User: The target is the ChsH2 C-terminal OB-fold domain-containing protein from Pseudomonadota.

Target sequence: MSQGPEAQFHEYLQEGRFMIQRSKTDGRYVFYPRMVNPHTNEDDLEWVEASGEAIVYATTTTSRRPEQGGNYNVALVDLAEGPRMMARVVDVDPDDVAIGMKLKARIGDINGKPVVLFAPKEGA

Starting nanobody, numbered sequentially along the chain: QLQLVESGGGLVQAGGSMRLSCAASGTDSSYVMGWHRQAPGKQRELVAKIFLSFTSYDDSVKGRFTISRDNTKNTVYLQMNSLKVEDTAVYYCAARYPLYTGPDYWGQGTQVTVSS

Predicted structure:
């Protein structure tokens, strides 16, 4: 309640909740977490649980030495609710992540921090 | 077949300690596990949660209660120290799969009574 929206988002992730914001005024979804709705300039945002559904919009493989864990994917994904976010796609060879691939979110722990990760959706 | 079975409750004197266990068959490490309690005439309230490496506690129990899990035994524990009369309640184990809108799962509860 008294903490900022980024801190609140991370608290939700630690509880296993992927929460995004939605305008009470026009129903538009917003990501990254913020205090003021960028479309209305009002304090009209509420937290709602995201479906976790997304589709790859853009993708790249980030090079990293094998001793540091090897290559990994970084993508822009379009959430079913509308917002686009940067995210890592996992459970697939980074070079096999393709535009239009259907994804499902999960929450992981990377270096002690909760992170939203996306994996290929089964059967899609 | 997800089943949650609590054990370890009973009568304890104020200032004492007790450990609750929740056998959580059918779960895995990806579940959000928690303990809730319901005192007579009150609403059920969250006591502690554990998800991956992350734990959280109600302010009334911070520093006195510790939640932990043993994934090899599919068991969640609540270590309760410095017990107070106001900790008297039925304690319930709960499980939720994250990012899914399905039901929460609950055990039948175990009674903890703290006497002065």
């Amino acid at each position: 309640m008294s903490q900022g929206p980024e801190a609140q988002f991370h608290e939700y992730l630690q509880e296993g909740r992927f929460m995004i914001q939605r305008s009470k005024t026009d129903g538009r979804y917003v990501f990254y977490p913020r205090m003021v709705n960028p479309h209305t300039n009002e304090d009209d945002l509420e937290w709602v649980e995201a479906s976790g559904e997304a589709i790859v919009y853009a993708t790249t493989t980030t090079s990293r030495r094998p001793e540091q864990g090897g290559n990994y994917n970084v993508a822009l994904v379009d959430l079913a609710e509308g917002p686009r976010m940067m995210a890592r796609v996992v459970d697939v060879d980074p070079d096999d992540v393709a535009i239009g691939m259907k994804l499902k979110a999960r929450i992981g722990d990377i270096n002690g921090k909760p992170v939203v990760l996306f994996a290929p959706k089964e059967g899609a | 077949q997800l089943q949650l079975v609590e054990s370890g409750g009973g009568l304890v004197q104020a200032g004492g300690s007790m450990r609750l266990s929740c056998a959580a068959s059918g779960t895995d490490s990806s579940y959000v596990m928690g303990w809730h309690r319901q005192a007579p005439g009150k609403q059920r309230e969250l006591v502690a949660k554990i998800f991956l490496s992350f734990t959280s506690y109600d302010d009334s129990v911070k520093g006195r209660f510790t939640i932990s899990r043993d994934n090899t035994k599919n068991t969640v524990y609540l270590q309760m120290n410095s017990l107070k009369v106001e900790d008297t309640a039925v304690y319930y184990c709960a499980a939720r799969y994250p990012l899914y809108t399905g039901p929460d799962y609950w055990g039948q509860g175990t009674q903890v009574t703290v006497s002065s």

Reply: All structures and binding outcomes here come from a prediction model and are not measurements.

User: What does Y100E do in the binder's CDR3?

Reply: It ranks higher and becomes the working design. Neither the tyrosine nor the glutamate keeps a consistent contact with the target, so the contacts don't explain why a negative charge is preferred to the aromatic ring.

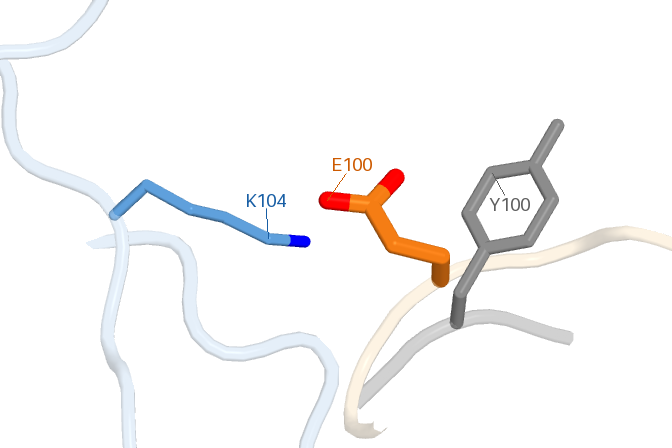
Y100E near target K104, with the old side chain in gray, the new one in orange and the target in blue. Each close-up shows one of several predicted models, with close polar atoms joined by dashes; the text counts only contacts that most of the models share.

User: What about adding Y31D+P98A, in CDR1 and CDR3?

Reply: That design ranks far lower and is dropped. Binder P98 rested against target G16, while Y31 had no regular partner, and the model cannot place the variant reliably. Losing proline's rigidity or adding a charge to CDR1 could be responsible, but their effects can't be separated here.

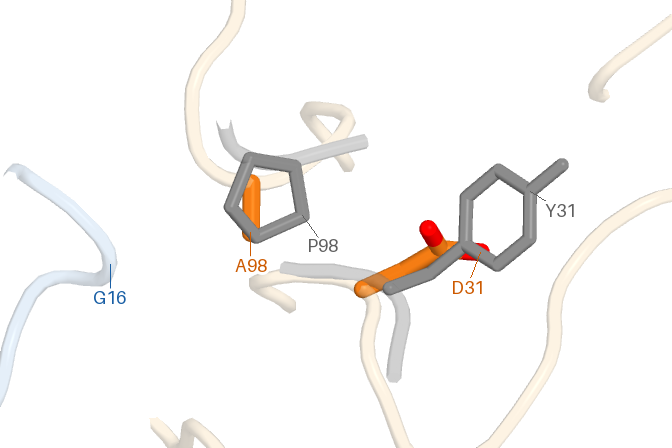
The binder's P98A+Y31D substitutions, shown with target G16.

User: How does F54Y+E100N fare?

Reply: By the model, it is much less likely to bind, so the working design stays. In CDR2, binder F54 lay against target Q14, D109, G112, K113 and P114, whereas E100 had no lasting contact. The variant adds a hydroxyl to that ring and removes the charge at 100. Its binding position is uncertain, and neither substitution can be blamed alone.

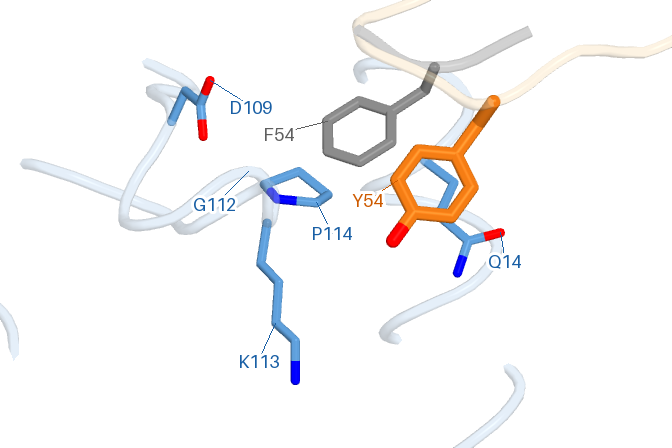
F54Y among target Q14, D109, G112, K113 and P114.

User: And Y97R, in CDR3?

Reply: This one ranks higher, and Y97R joins Y100E in the working design. A flexible, positively charged side chain replaces an aromatic one, yet neither engages the target consistently. Any benefit may be indirect, perhaps through the shape of the loop.

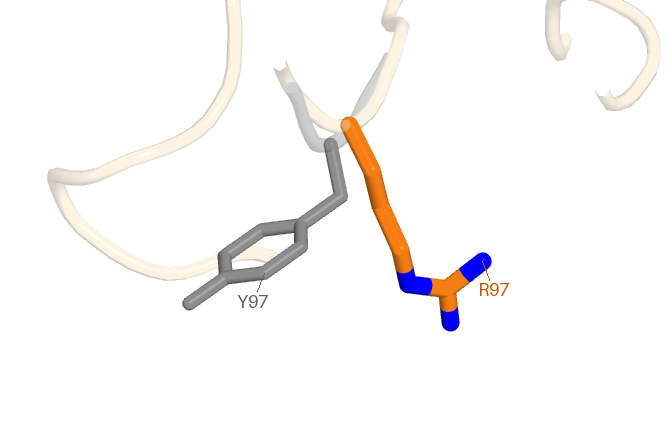
Y97R on the binder, with no target residue near enough to draw.

User: Staying in CDR3, what happens with R96G+E100D?

Reply: The design ranks far lower and is set aside. Binder R96 hydrogen-bonded to the backbone of target E15, and binder E100 only grazed target E49. The variant has no dependable placement. Glycine cannot supply arginine's side-chain bond and may loosen the loop, although the shorter acid at 100 could also contribute.

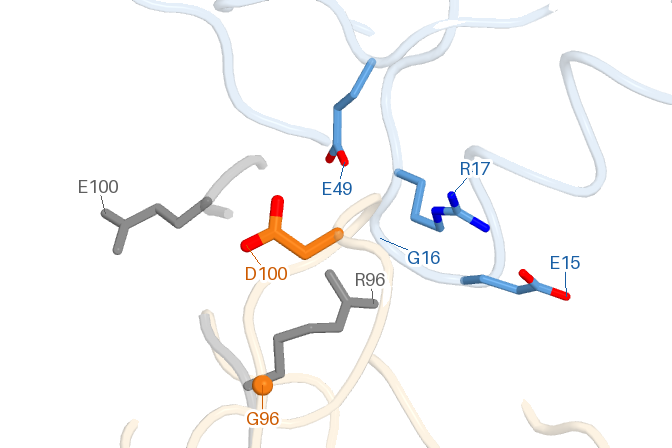
R96G+E100D laid onto the earlier design's pose, with target E15, G16, R17 and E49.

User: What does L99Y do in the same loop?

Reply: It makes binding much less likely, by the model, and leucine stays. Binder L99 formed a backbone-to-backbone hydrogen bond with target G16 and nestled against target F18, A105, R106 and I107. With tyrosine, no convincing complex emerges. This largely hydrophobic patch probably suits a compact aliphatic group better than a long ring with a polar tip.

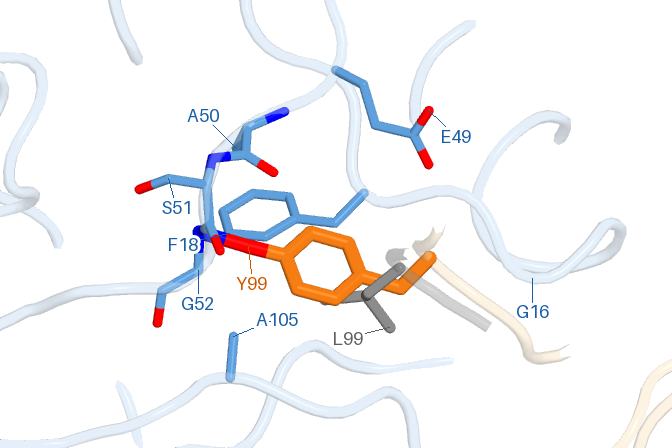
L99Y with target G16, F18, E49, A50, S51, G52 and A105.

User: How about P98Q+L99I+D104Q, all in CDR3?

Reply: Together they rank higher, and all three are carried forward. Binder Q98 keeps proline's contact with target G16, reaches target R106 and hydrogen-bonds to the backbone of target I107. Binder I99 preserves leucine's backbone bond and its neighbours, while position 104 has no stable contact before or after. Elsewhere, binder L52 gains contact with target D109. The glutamine's new bond is a possible explanation, but this design doesn't isolate it.

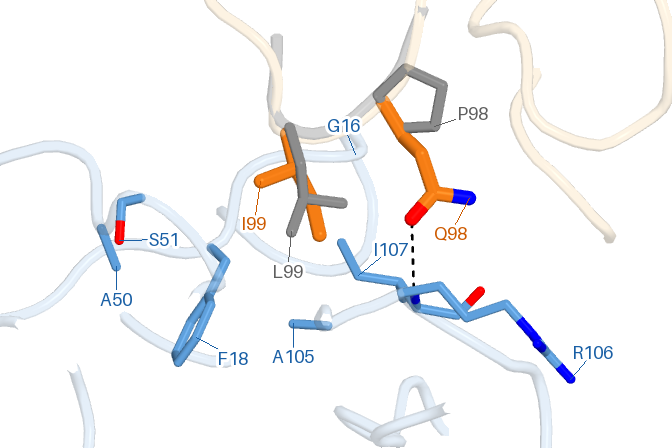
L99I+P98Q with target G16, F18, A50, S51, A105, R106 and I107.

User: What comes of V32T+T101V, in CDR1 and CDR3?

Reply: The pair ranks far lower and isn't kept. Binder V32 brushed target E15 and G16, and binder T101 sat against target E49. The model is unsure where the variant docks. Both substitutions roughly preserve size, one adding a hydroxyl and the other removing one, which suggests that polarity matters in at least one of these places.

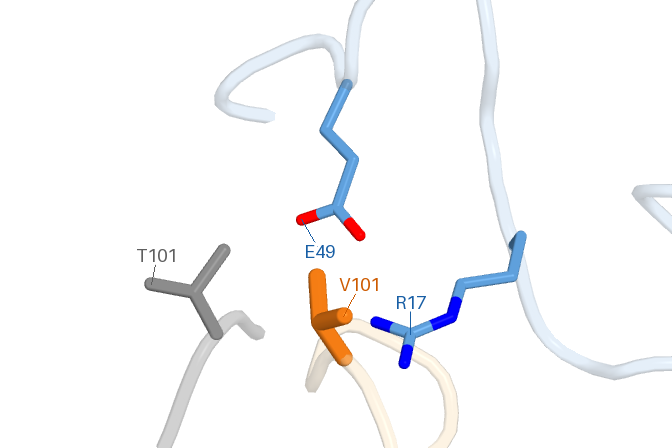
T101V laid onto the earlier design's pose, beside target R17 and E49.

User: And K49A+S53N in the binder's CDR2?

Reply: The model finds this design more likely to bind, so it becomes the working design. Binder K49 had a marginal contact with target E15, which alanine gives up. Binder N53 hydrogen-bonds to target D109, as serine did. Nearby, binder F51 gains target E15, and target I107 gains contact with binder Q98 while losing binder L52. That rearrangement may help, though neither substitution can take the credit alone.

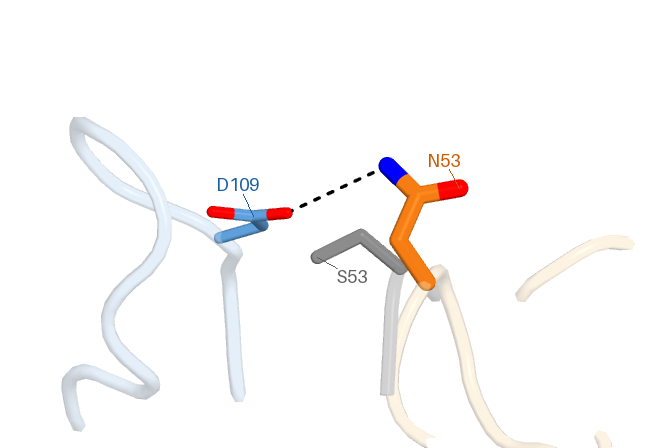
S53N next to target D109.

User: What is the result of F54L?

Reply: It ranks lower, so phenylalanine is retained. The binder adopts a different pose, with L54 against target A58, T59, T60, V74, A75 and L76, instead of the patch around target Q14 and P114. Leucine is still hydrophobic, but the original arrangement may depend on the ring's broad, flat surface.

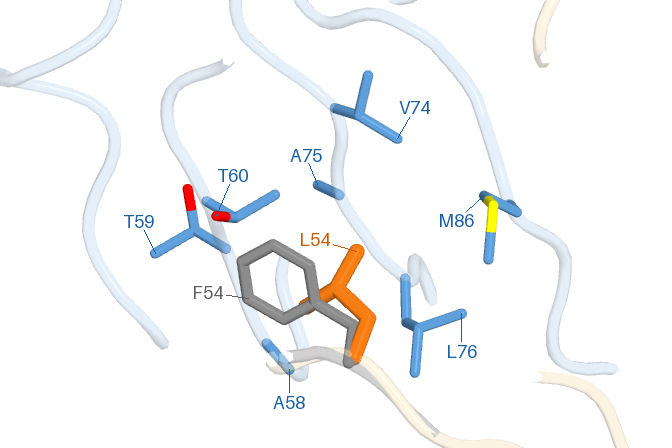
F54L with the old binder laid onto the new pose, showing target A58, T59, T60, V74, A75, L76 and M86.

User: And F54I at that position?

Reply: That ranks far lower, leaving the working design unchanged. Where binder F54 met target Q14, D109 and G112 through P114, the isoleucine variant has no trustworthy pose. Taken with leucine, this suggests that hydrophobicity is not enough here and that aromatic shape matters.

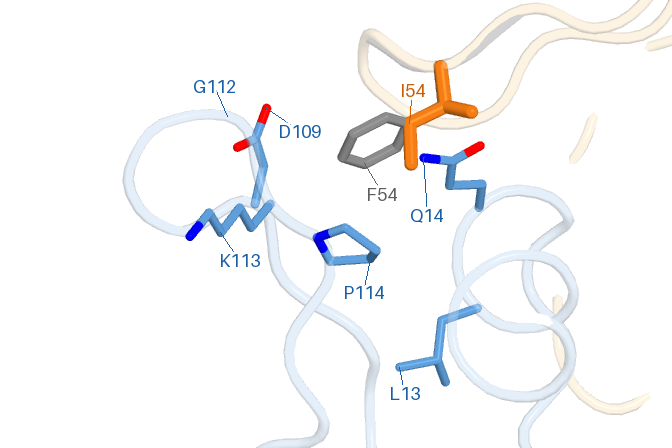
F54I laid onto the earlier design's pose, among target L13, Q14, D109, G112, K113 and P114.

User: What happens if R96E reverses a charge in CDR3?

Reply: Binding becomes much less likely, by the model, and the substitution is discarded. Binder R96 sits near the similarly charged target R17, so an acid might seem attractive. However, arginine also hydrogen-bonds to the backbone of target E15, and a glutamate side chain cannot act as that donor. The variant can't be placed with confidence. The bond plausibly matters more than the repulsion, or the new acid may sit poorly beside target E15.

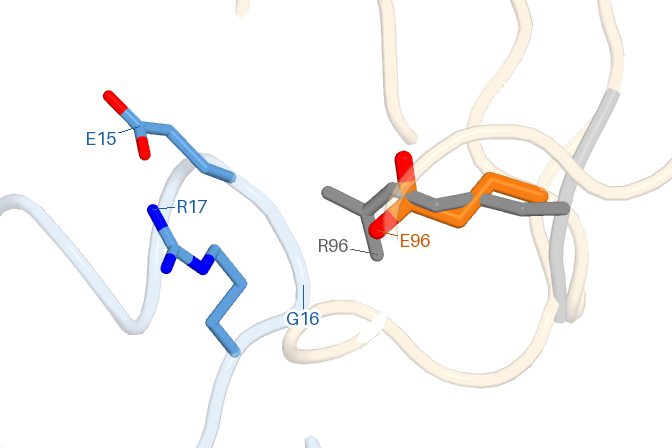
R96E laid onto the earlier design's pose, with target E15, G16 and R17.

User: How does V32I+F54Y+E100D do, with a substitution in each CDR?

Reply: It ranks lower and is not adopted. Binder I32 makes fuller contact with target E15 and G16 than valine did, and binder D100 skims target E49 as glutamate did. Binder Y54 stays against target Q14 and P114 and hydrogen-bonds to target D109 and the G112 backbone, but no longer meets target K113. Binder R96 also loses its bond to target E15. The new bonds may not repay those losses, though no single substitution is shown to be the cause.

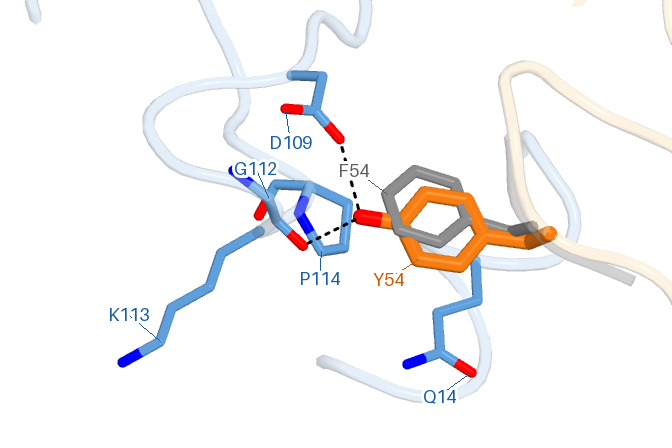
F54Y with target Q14, D109, G112, K113 and P114.

User: What about Q98A in CDR3?

Reply: It ranks about the same, and the working design keeps glutamine. Alanine retains target G16 but gives up target R106 and I107, including the backbone hydrogen bond. Binder L52 regains target I107, binder F51 loses target E15, and binder R96 is no longer close to target R17. Glutamine's extra contacts therefore look dispensable. This also points toward Y31D in the earlier Y31D+P98A result, although the surrounding sequence has since changed.

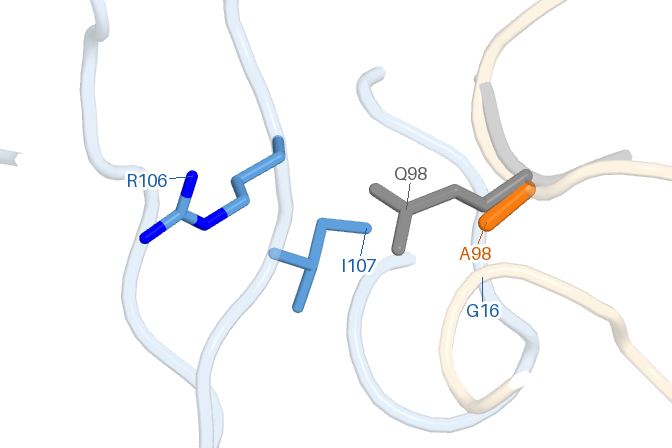
Q98A beside target G16, R106 and I107.

User: What does L52H do in CDR2?

Reply: The design is about as likely to bind, by the model, so leucine remains. Histidine keeps the contacts with target G108 and D109 and adds a hydrogen bond to the backbone of target I107. Meanwhile, binder F51 loses target E15, binder Q98 no longer leans on target I107, and binder R96 parts from target R17. This position seems to tolerate a polar ring without a net gain.

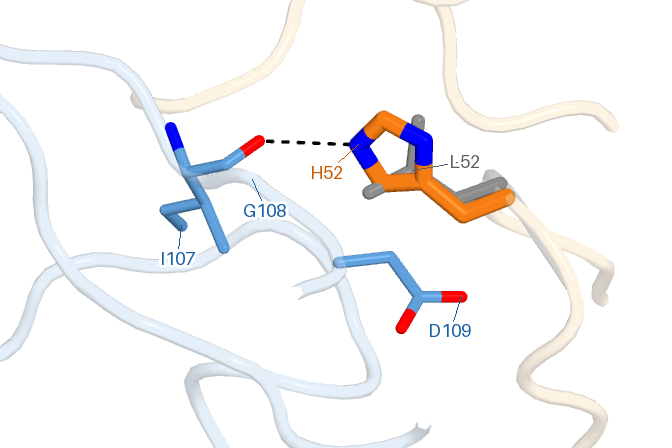
L52H alongside target I107, G108 and D109.

User: And its neighbour, with N53R?

Reply: The ranking is essentially unchanged, and asparagine stays. Arginine replaces the hydrogen bond to target D109 with a salt bridge and lies against target D109 and G112, while binder F51 loses target E15. The charge pairing may offer little beyond a neutral hydrogen bond, since charged groups must shed water to meet.

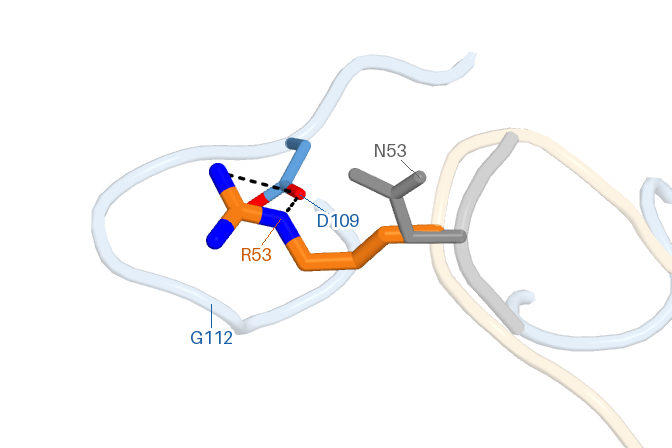
N53R with target D109 and G112.

User: What about F51W, also in CDR2?

Reply: It ranks far lower and is dropped. Binder F51 fits against target E15, G16 and I107, and with tryptophan the model finds no reliable arrangement. Glycine lets a ring approach the target's backbone closely, so there may be too little room for the larger indole.

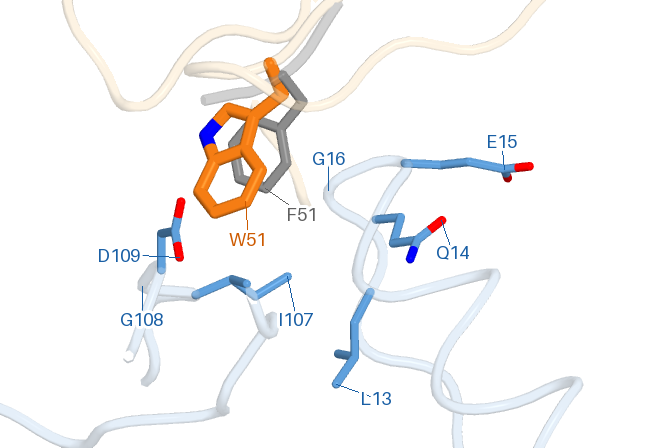
F51W laid onto the earlier design's pose, with target L13 through G16 and I107 through D109.

User: Which design is best overall?

Reply: The working design carrying K49A+S53N+Y97R+P98Q+L99I+Y100E+D104Q. It ranks far higher than the starting nanobody, and its interface is predicted with confidence.

Final sequence: QLQLVESGGGLVQAGGSMRLSCAASGTDSSYVMGWHRQAPGKQRELVAAIFLNFTSYDDSVKGRFTISRDNTKNTVYLQMNSLKVEDTAVYYCAARRQIETGPQYWGQGTQVTVSS

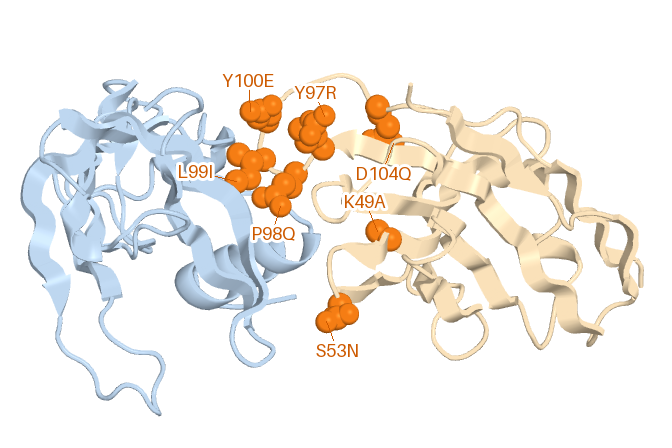
The whole final complex, with the target in pale blue, the binder in pale orange and side chains that differ from the start as orange spheres.

User: What does this target want from a binder?

Reply: The predictions favor closely fitted hydrophobic side chains from CDR2 and CDR3. Binder F51 covers target E15, G16 and I107, while binder F54 occupies the patch formed by target Q14, D109 and G112 through P114. At binder 99, leucine or isoleucine suits target F18 and A105 through I107, with a backbone hydrogen bond to target G16.

Around these, the predictions favor arginine at binder 96, bonding to the target E15 backbone, and a hydrogen-bond donor at binder 53 for target D109, where asparagine and arginine do comparably. There is some freedom at binder 52, with leucine or histidine, and at 98, with glutamine or alanine. Binder R97 and E100 are preferred to tyrosines, for reasons the contacts don't reveal.

The model disfavors larger rings at binder 51 and 99, aliphatic replacements at 54 and an acid at 96. Y31D, V32T, F54Y, R96G, E100N, E100D and T101V also deserve caution, though they rank lower only as parts of combinations. An added hydrogen bond or salt bridge does not by itself make predicted binding more likely.